Editing a minibinder against an SDR family oxidoreductase

The target is an NAD(P)-dependent oxidoreductase of the short-chain dehydrogenase/reductase (SDR) family, from Pseudomonadota.

Target sequence: MGPARHPRQQCRRHAACARGRSRSRGLAPHDRAQPVRPDGTTKAALPHLKAAKGHIVNVSSVAGRVANPGASGYAATKFGVVAFSESLRREVYADKVRVTVIEPGLVRTELGDHITNEEFKAGLEHRLATMEALTAEDIANAILYAVSQPPHVNVNEILIRPTDQER

The starting binder has 65 residues: MPPGELSLTYEYDGRRILVVDDDVEVMIAYIRRLFRLPDPPAATPVSVDDPEAFERVVEELRRLR

Folding the sequences together gives this model.
Amino acid sequence: MGPARHPRQQCRRHAACARGRSRSRGLAPHDRAQPVRPDGTTKAALPHLKAAKGHIVNVSSVAGRVANPGASGYAATKFGVVAFSESLRREVYADKVRVTVIEPGLVRTELGDHITNEEFKAGLEHRLATMEALTAEDIANAILYAVSQPPHVNVNEILIRPTDQER
Amino acid sequence: MPPGELSLTYEYDGRRILVVDDDVEVMIAYIRRLFRLPDPPAATPVSVDDPEAFERVVEELRRLR
Repeated sequence: MGPARHPRQQCRRHAACARGRSRSRGLAPHDRAQPVRPDGTTKAALPHLKAAKGHIVNVSSVAGRVANPGASGYAATKFGVVAFSESLRREVYADKVRVTVIEPGLVRTELGDHITNEEFKAGLEHRLATMEALTAEDIANAILYAVSQPPHVNVNEILIRPTDQER
Repeated sequence: MPPGELSLTYEYDGRRILVVDDDVEVMIAYIRRLFRLPDPPAATPVSVDDPEAFERVVEELRRLR
């Protein structure tokens, strides 16, 4: 399959594409300045996404499908992302807006520290030392796969685990 | 508990894409992946509800230059 032909693009001062604080970042100022709950940013963006026949990708977790002991709050949040995404998909499909949920298993990131008490964090570190975990790039590639499909193809969920992760 | 929500909006092949994730490293990896495309998308704005995460994203993106 040949590469899709992109329109010739002017990045606003081009290097600024990656800077984050450009005038074209985000959909509306209040999306950037407000405390954001899992469903808040998407709702603010929705009129623009409908006008553009866009695509929403929400990253959840395998914890959004399986709730393990000791992680009930995290699982509740991630189950909420999955439920929200399916409800949203059904609300916006007639506007040709696509919705995808990515549900990763264990991912090696330096940001794992933000999540846990010391016992849970130590367990995570042990698993990372003994399993070939997913990388952030693996997740990025899954996102790109979903958004790169032709417009009539709506990839709804990608459940993705390290091969060595049983549960 | 749940960290602040991160979002990235950009245009791909004339369509607007919104990616939402709470892991800033995944978001940065995705942005880096976009820059490696043969025909990268136009301006890639980033909306972040956490000022520290936002500064981390800006810092990491500057290193791509």

The site centers on an exposed target strand, His55 to Val59, which pairs with the binder's second strand. Target helices flank it, one bearing His48 and Leu49 and another running from Ala136 to Val147, with Thr109 and Glu110 nearby.

Nothing here is measured in a lab: all structures are computed, and each effect is judged from the modelled interface. Each mutant is made from the current lead, initially the starting binder, and compared with it. Edited residues belong to the binder, and the residues they touch belong to the target.

Glu25, in the first helix, rests on Thr109 and hydrogen-bonds to the backbone of Glu110, despite their like charges. What does Glu25 to Tyr do?

Prediction: Affinity decreases sharply, and the model finds no reliable placement for the binder. An aromatic ring may be too bulky here to preserve the backbone hydrogen bond.

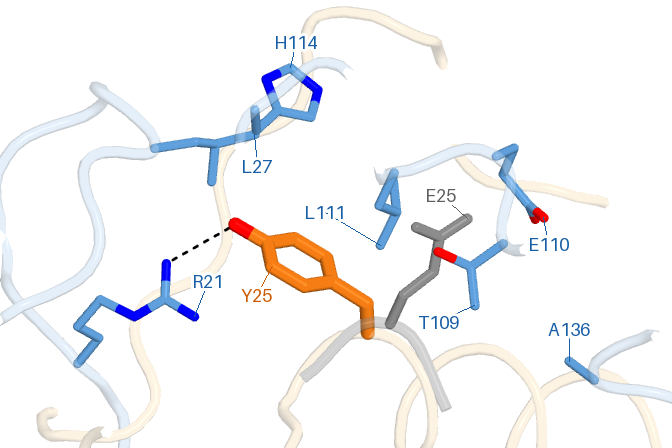
Glu25 to Tyr near target Thr109, Glu110 and Leu111; close-ups show old side chains in gray, new ones in orange and target residues in blue. In every panel, a dashed line is a polar contact in that particular model; the text counts only contacts that most of the models share.

Asp39 lies in a loop with no lasting target contact. How does Asp39 to Pro fare?

Prediction: The mutant is inferior by the score. Pro39 makes no steady contact either, yet the binder docks differently. Proline restricts the backbone and may reshape the loop.

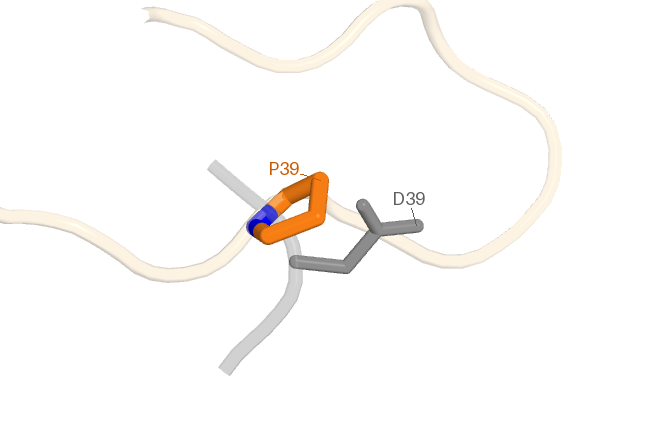
Asp39 to Pro, with no target residue near enough to draw.

Leu18 lies against Leu49 and Ile56 while its backbone pairs with His55 and Val57. Leu61, in the second helix, is off the interface. What follows from Leu18 to Val with Leu61 to Ala?

Prediction: Affinity is essentially unchanged, and the lead stays. Val18 keeps the strand pairing and Leu49 but loses Ile56, and binder Arg56 loses its salt bridge to target Glu110. A smaller hydrophobic residue seems tolerable at 18.

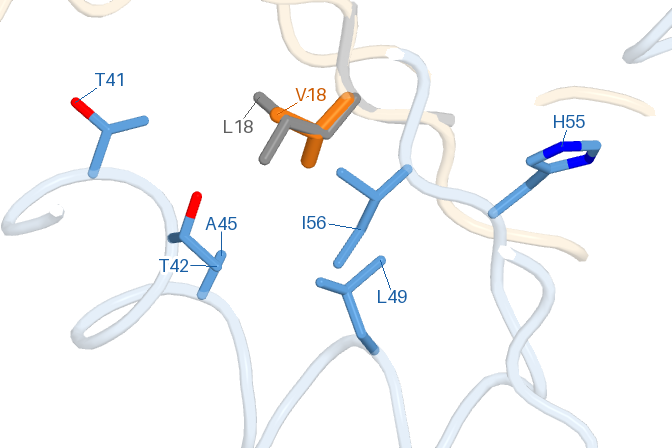
Leu18 to Val near target Leu49, His55 and Ile56.

Asp23, in the loop before the first helix, leans on Thr109. What happens with Asp23 to Tyr?

Prediction: A large decrease in affinity follows, with no dependable docking. This turn probably lacks room for a ring.

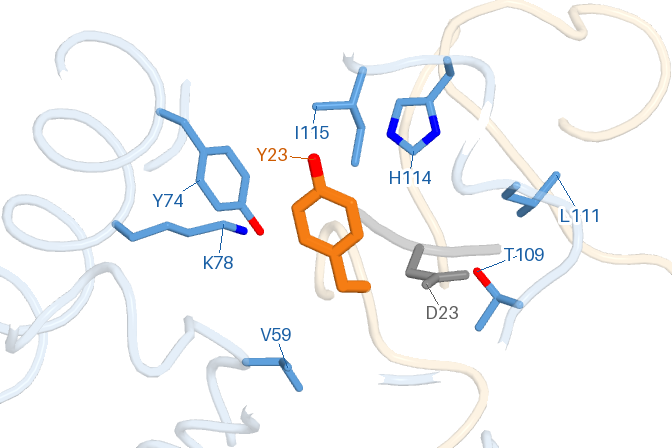
Asp23 to Tyr near target Lys78, Thr109 and Leu111.

Consider Asp23 to Asn, Leu34 to Asn, Leu37 to Phe and Pro45 to Arg. Asp23 meets Thr109, Leu37 grazes Leu144, and the others have no steady partner. How does the set compare?

Prediction: Affinity decreases. Asn23 only brushes Thr109, Asn34 brushes Leu144, and Phe37 and Arg45 hold no contact. The binder shifts, losing the salt bridges from its Arg36 and Arg56 to target Glu137 and Glu110. No single edit can be blamed.

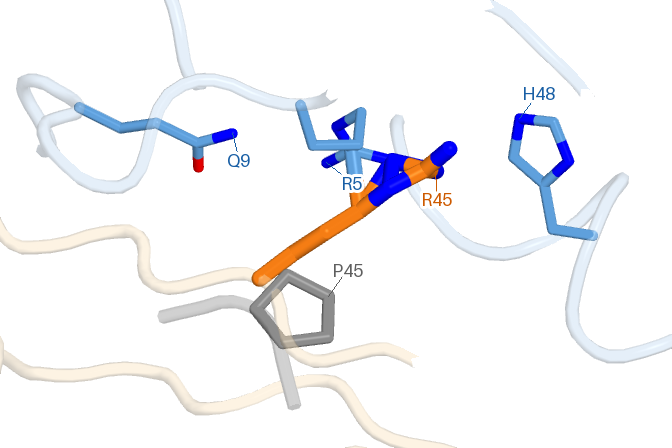
Pro45 to Arg near target Arg5, Gln9 and His48.

Pro2 rests on Thr77, Asp23 and Glu25 lie against Thr109, and Asp49 makes no lasting contact. What comes of Pro2 to Ala, Asp23 to Met, Glu25 to Thr and Asp49 to Glu?

Prediction: This mutant is far inferior by the score and has no trustworthy pose. Changing both neighbors of Thr109 may be responsible, though the edits cannot be separated.

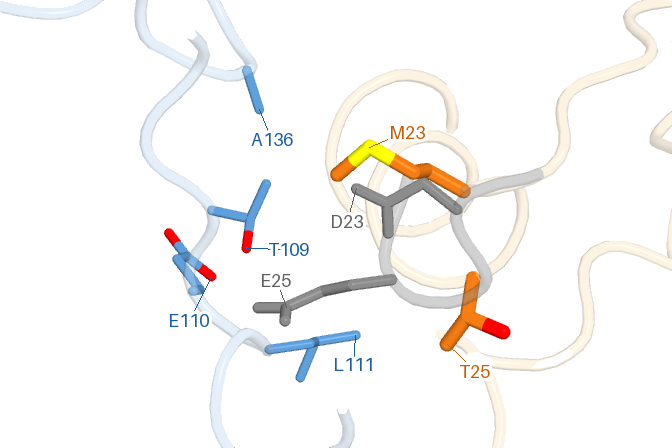
Glu25 to Thr and Asp23 to Met near target Thr109, Glu110 and Leu111.

Leu34, in the first helix, does not steadily touch the target. What is the effect of Leu34 to Phe?

Prediction: Affinity decreases steeply, even though Phe34 now reaches Leu144. The binder shifts, perhaps because the ring disturbs how the helix sits. An added contact need not be a gain.

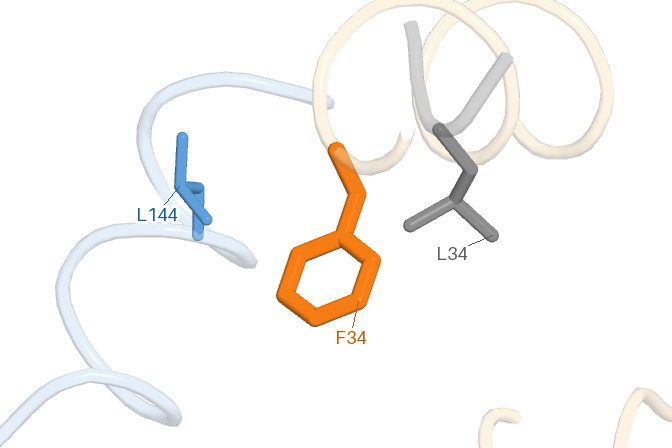
Leu34 to Phe beside target Leu144.

Asp23 sits against Thr109, while Val24, in the first helix, has no regular partner. How do Asp23 to Ser and Val24 to Ala fare together?

Prediction: Affinity increases, and this becomes the current lead. Ser23 only skims Thr109 and Ala24 has no steady contact, but the binder shifts and its Glu5 gains a hydrogen bond to target Thr41. Smaller side chains, or less negative charge near target Glu110, may let the turn settle.

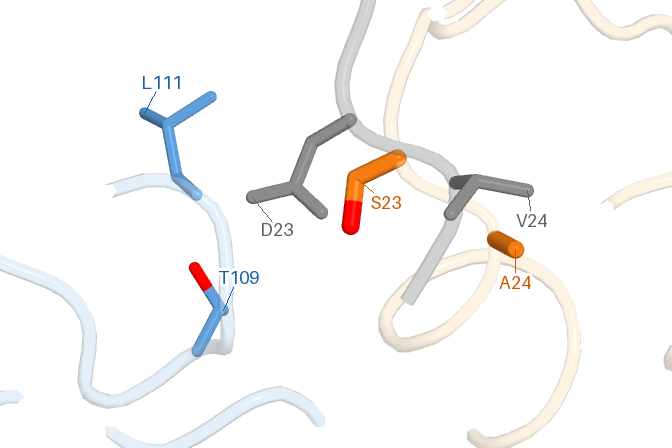
Asp23 to Ser and Val24 to Ala near target Thr109 and Leu111.

Ser47, in the third strand, is off the interface. What does Ser47 to Arg bring?

Prediction: By the score, it is inferior. The pose shifts and Arg47 finds no steady partner, so the contacts leave the result unexplained.

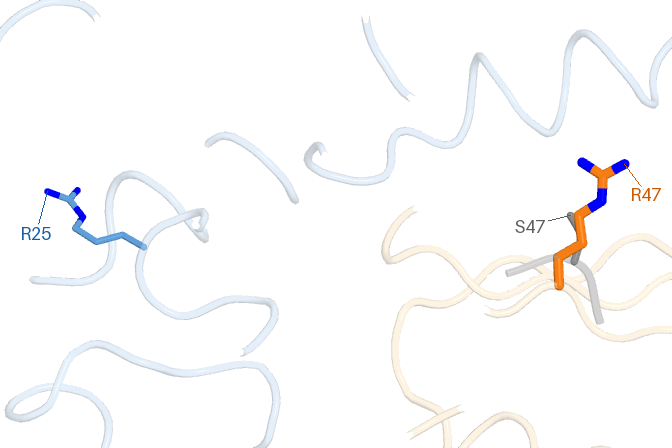
Ser47 to Arg near target Arg25.

Tyr12 hydrogen-bonds to Ser148, Asp21 rests on Val59, Glu25 meets Thr109 and the Glu110 backbone, and Asp50 has no lasting contact. What results from Tyr12 to His, Asp21 to Thr, Glu25 to Asp and Asp50 to Gln?

Prediction: Affinity increases greatly, and all four edits are carried forward. His12 gives up Ser148, Thr21 keeps Val59, and Gln50 stays free. Asp25 packs against Thr109 and Glu110 and adds a hydrogen bond from its own backbone to Glu110. Binder Ser23 and Ala24 now bond to Glu110 too, and Ser23 meets Leu111, while binder Arg36 loses its salt bridge to Glu137. The shorter Asp25 may draw the helix tip closer, but its share is not isolated.

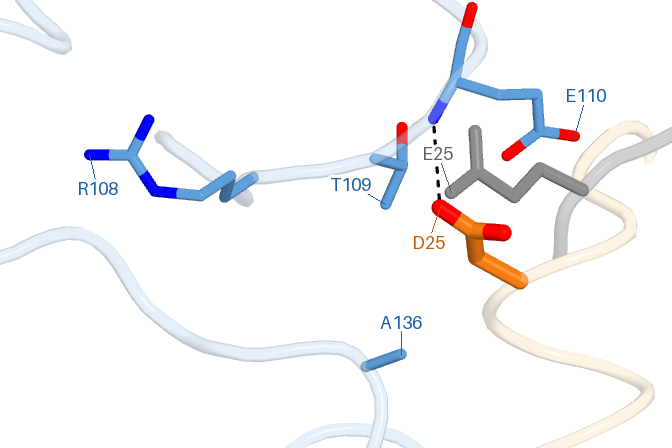
Glu25 to Asp near target Thr109, Glu110 and Ala136.

Glu5 touches Ala4, forms a salt bridge with Arg12 and hydrogen-bonds to Thr41. What about Glu5 to Arg?

Prediction: A decrease in affinity results. Arg5 keeps none of these contacts, plausibly because target Arg12 repels it. The shifted binder also loses the bond from its Asp25 backbone to Glu110, and its Arg33 leaves Leu144.

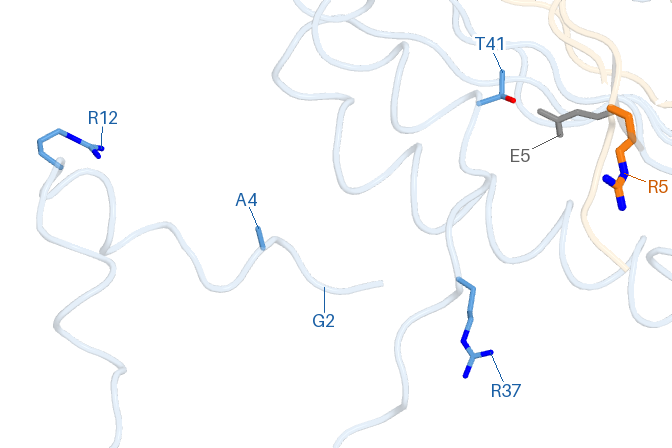
Glu5 to Arg near target Ala4, Arg12 and Thr41.

Leu18 contacts Thr42, Leu49 and Ile56, and Asp22 touches Met1 and forms a salt bridge with Lys78. Tyr30 covers Ala140, Ile143 and Leu144, and Arg33 rests on Leu144. How does a mutant with Leu18 to Gln, Asp22 to His, Tyr30 to Gln and Arg33 to Lys compare?

Prediction: Affinity decreases drastically, and no convincing complex forms. Polar glutamines probably suit both hydrophobic patches poorly, and His22 removes the charge that paired with Lys78. Their separate costs are unknown.

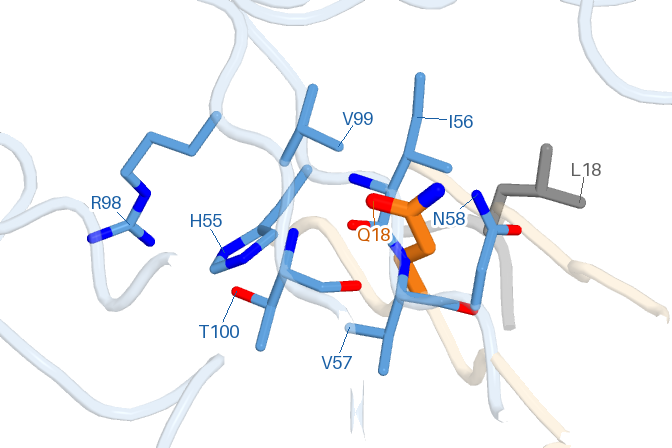
Leu18 to Gln near target His55, Ile56 and Val57.

Pro3 touches Leu111, while Arg15 lies against Pro151 and hydrogen-bonds to the Lys53 backbone. What do Pro3 to Leu and Arg15 to Leu do?

Prediction: The score is about level, and neither edit is kept. Leu3 meets His114 and Leu15 rests on Lys53, apparently an even exchange of contacts.

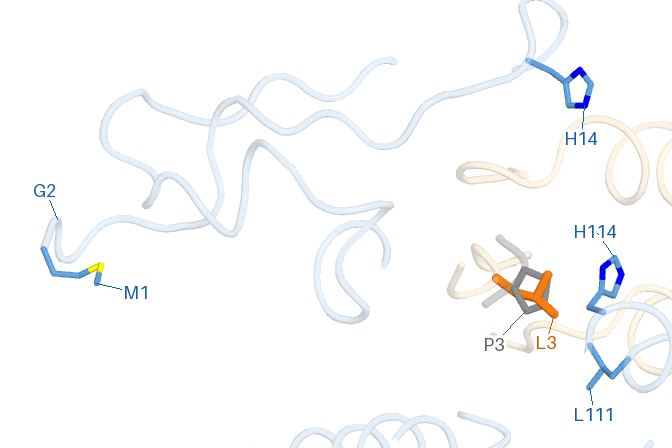
Pro3 to Leu near target Leu111 and His114.

The binder's Met1 only grazes His114. What is the effect of Met1 to Phe?

Prediction: The mutant is superior by the score and becomes the current lead. Phe1 nestles among Tyr74, Leu111, His114, Ile115 and Phe120. Binder Pro2 gains Tyr74 and Thr77, and Pro3 gains His114. The ring likely fills this largely hydrophobic pocket and anchors the N-terminus.

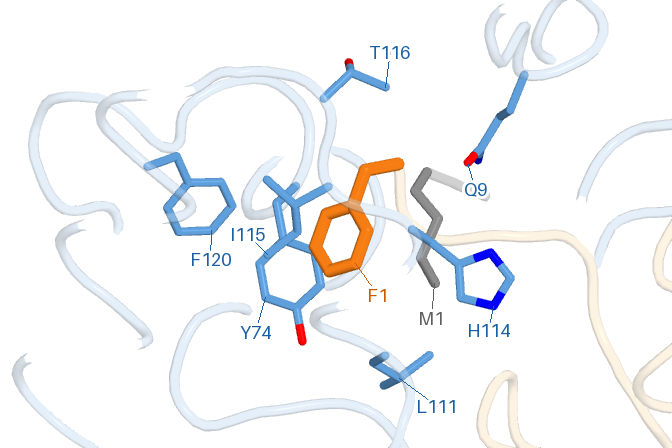
Met1 to Phe among target Tyr74, Leu111, His114, Ile115 and Phe120.

Phe1 sits among those residues, and Val48, in a loop, touches Val36. What follows from Phe1 to Met with Val48 to Leu?

Prediction: Affinity decreases. Met1 leaves the pocket for Thr77, binder Pro2 loses Tyr74, and Pro3 loses Leu111. Leu48 merely brushes Arg12. This fits the earlier comparison of Met and Phe, although Leu48 may contribute.

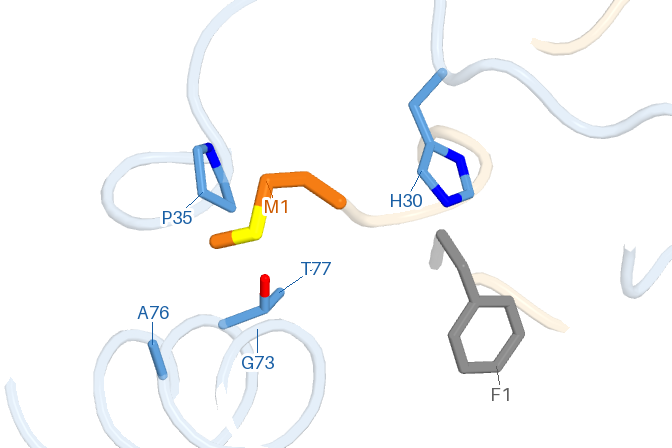
Phe1 to Met near target Gly73, Ala76 and Thr77.

Along the second strand, Arg16 lies on His48 and Leu49, Leu18 on Thr42, Leu49 and Ile56, and Val19 on Ile143, while the Val20 backbone pairs with Val57 and Val59. What comes of Arg16 to Gln, Leu18 to Arg, Val19 to Ala and Val20 to Ile?

Prediction: Affinity decreases heavily, and the binder adopts a different pose. The backbone pairing survives, but Gln16 loses His48, Arg18 trades Ile56 for Thr41 and Ala45, and Ala19 loses Ile143. Strand pairing seems insufficient without the hydrophobic packing around it.

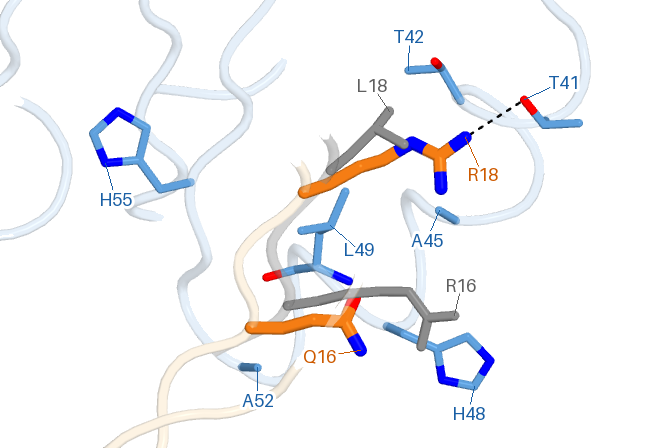
Leu18 to Arg and Arg16 to Gln near target Thr41, His48, Leu49 and His55.

Glu5 now rests on Pro38, Arg15 skims Ala52, Lys53 and Pro151, Leu18 sits as before, and Phe54 has no steady partner. How do Glu5 to Asp, Arg15 to Val, Leu18 to Arg and Phe54 to Leu fare?

Prediction: The combination is far inferior by the score. Arg18 hydrogen-bonds to Thr41 and Thr42 but again loses Ile56. Asp5 and Val15 make only faint contacts, and binder Phe1 slips off Tyr74, Leu111 and Ile115. Arg18 is a shared suspect, though never tested alone.

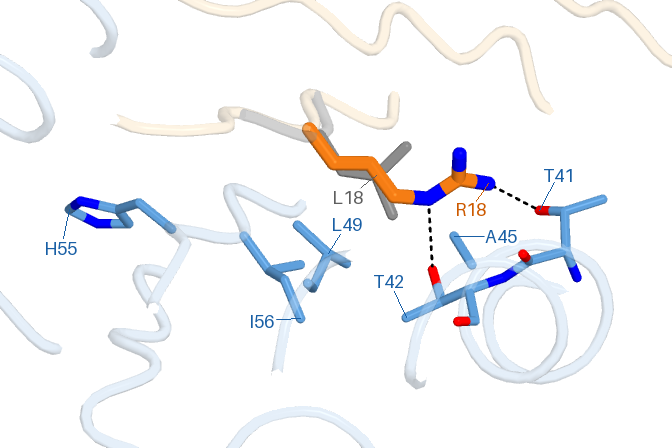
Leu18 to Arg near target Thr41, Thr42, Leu49 and Ile56.

Tyr30 covers Ala140, Ile143 and Leu144, while Pro51, in the second helix, is off the interface. What happens with Tyr30 to Phe and Pro51 to Gln?

Prediction: Affinity decreases by a wide margin, and the binder docks differently. Phe30 touches the same residues and Gln51 has no steady contact, so the contacts do not explain it. Losing either the hydroxyl or the proline could matter.

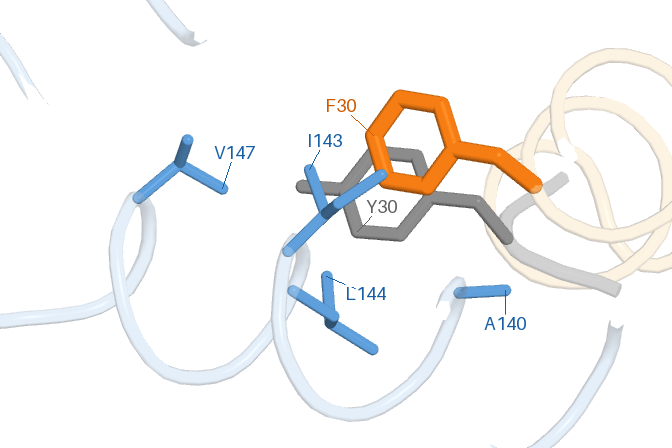
Tyr30 to Phe near target Ala140, Ile143, Leu144 and Val147.

The best design overall is the Met1 to Phe mutant, which also carries Tyr12 to His, Asp21 to Thr, Asp23 to Ser, Val24 to Ala, Glu25 to Asp and Asp50 to Gln. Its modelled interface is confident, and its predicted affinity is far above that of the starting binder.

Final sequence: FPPGELSLTYEHDGRRILVVTDSADVMIAYIRRLFRLPDPPAATPVSVDQPEAFERVVEELRRLR

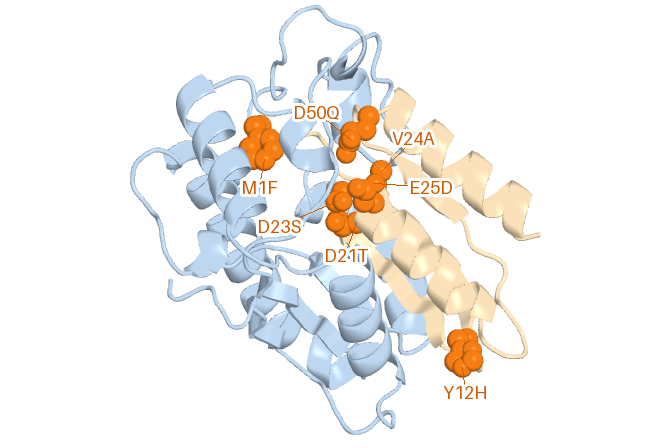
The final complex, with the target pale blue, the binder pale orange and side chains that differ from the start as orange spheres.

The predictions favor a binder whose residues 16, 18 and 20 pair with target His55, Val57 and Val59, supported by hydrophobic side chains: Leu, or perhaps Val, at 18 against Leu49, and Val19 against Ile143. They favor an aromatic Phe1 in the pocket around target Tyr74 and Phe120, and compact Ser23, Ala24 and Asp25 hydrogen-bonding to target Glu110. The best design also keeps Asp22 opposite target Lys78 and Tyr30 on target Ala140, Ile143 and Leu144, though neither is tested alone.

The predictions disfavor Tyr at 23 or 25, Phe at 34, Arg at 5 and, on evidence from combined edits, polar or charged residues at 18. Positions away from the target also call for care, since Pro39 and Arg47 each decrease predicted affinity without making a steady contact.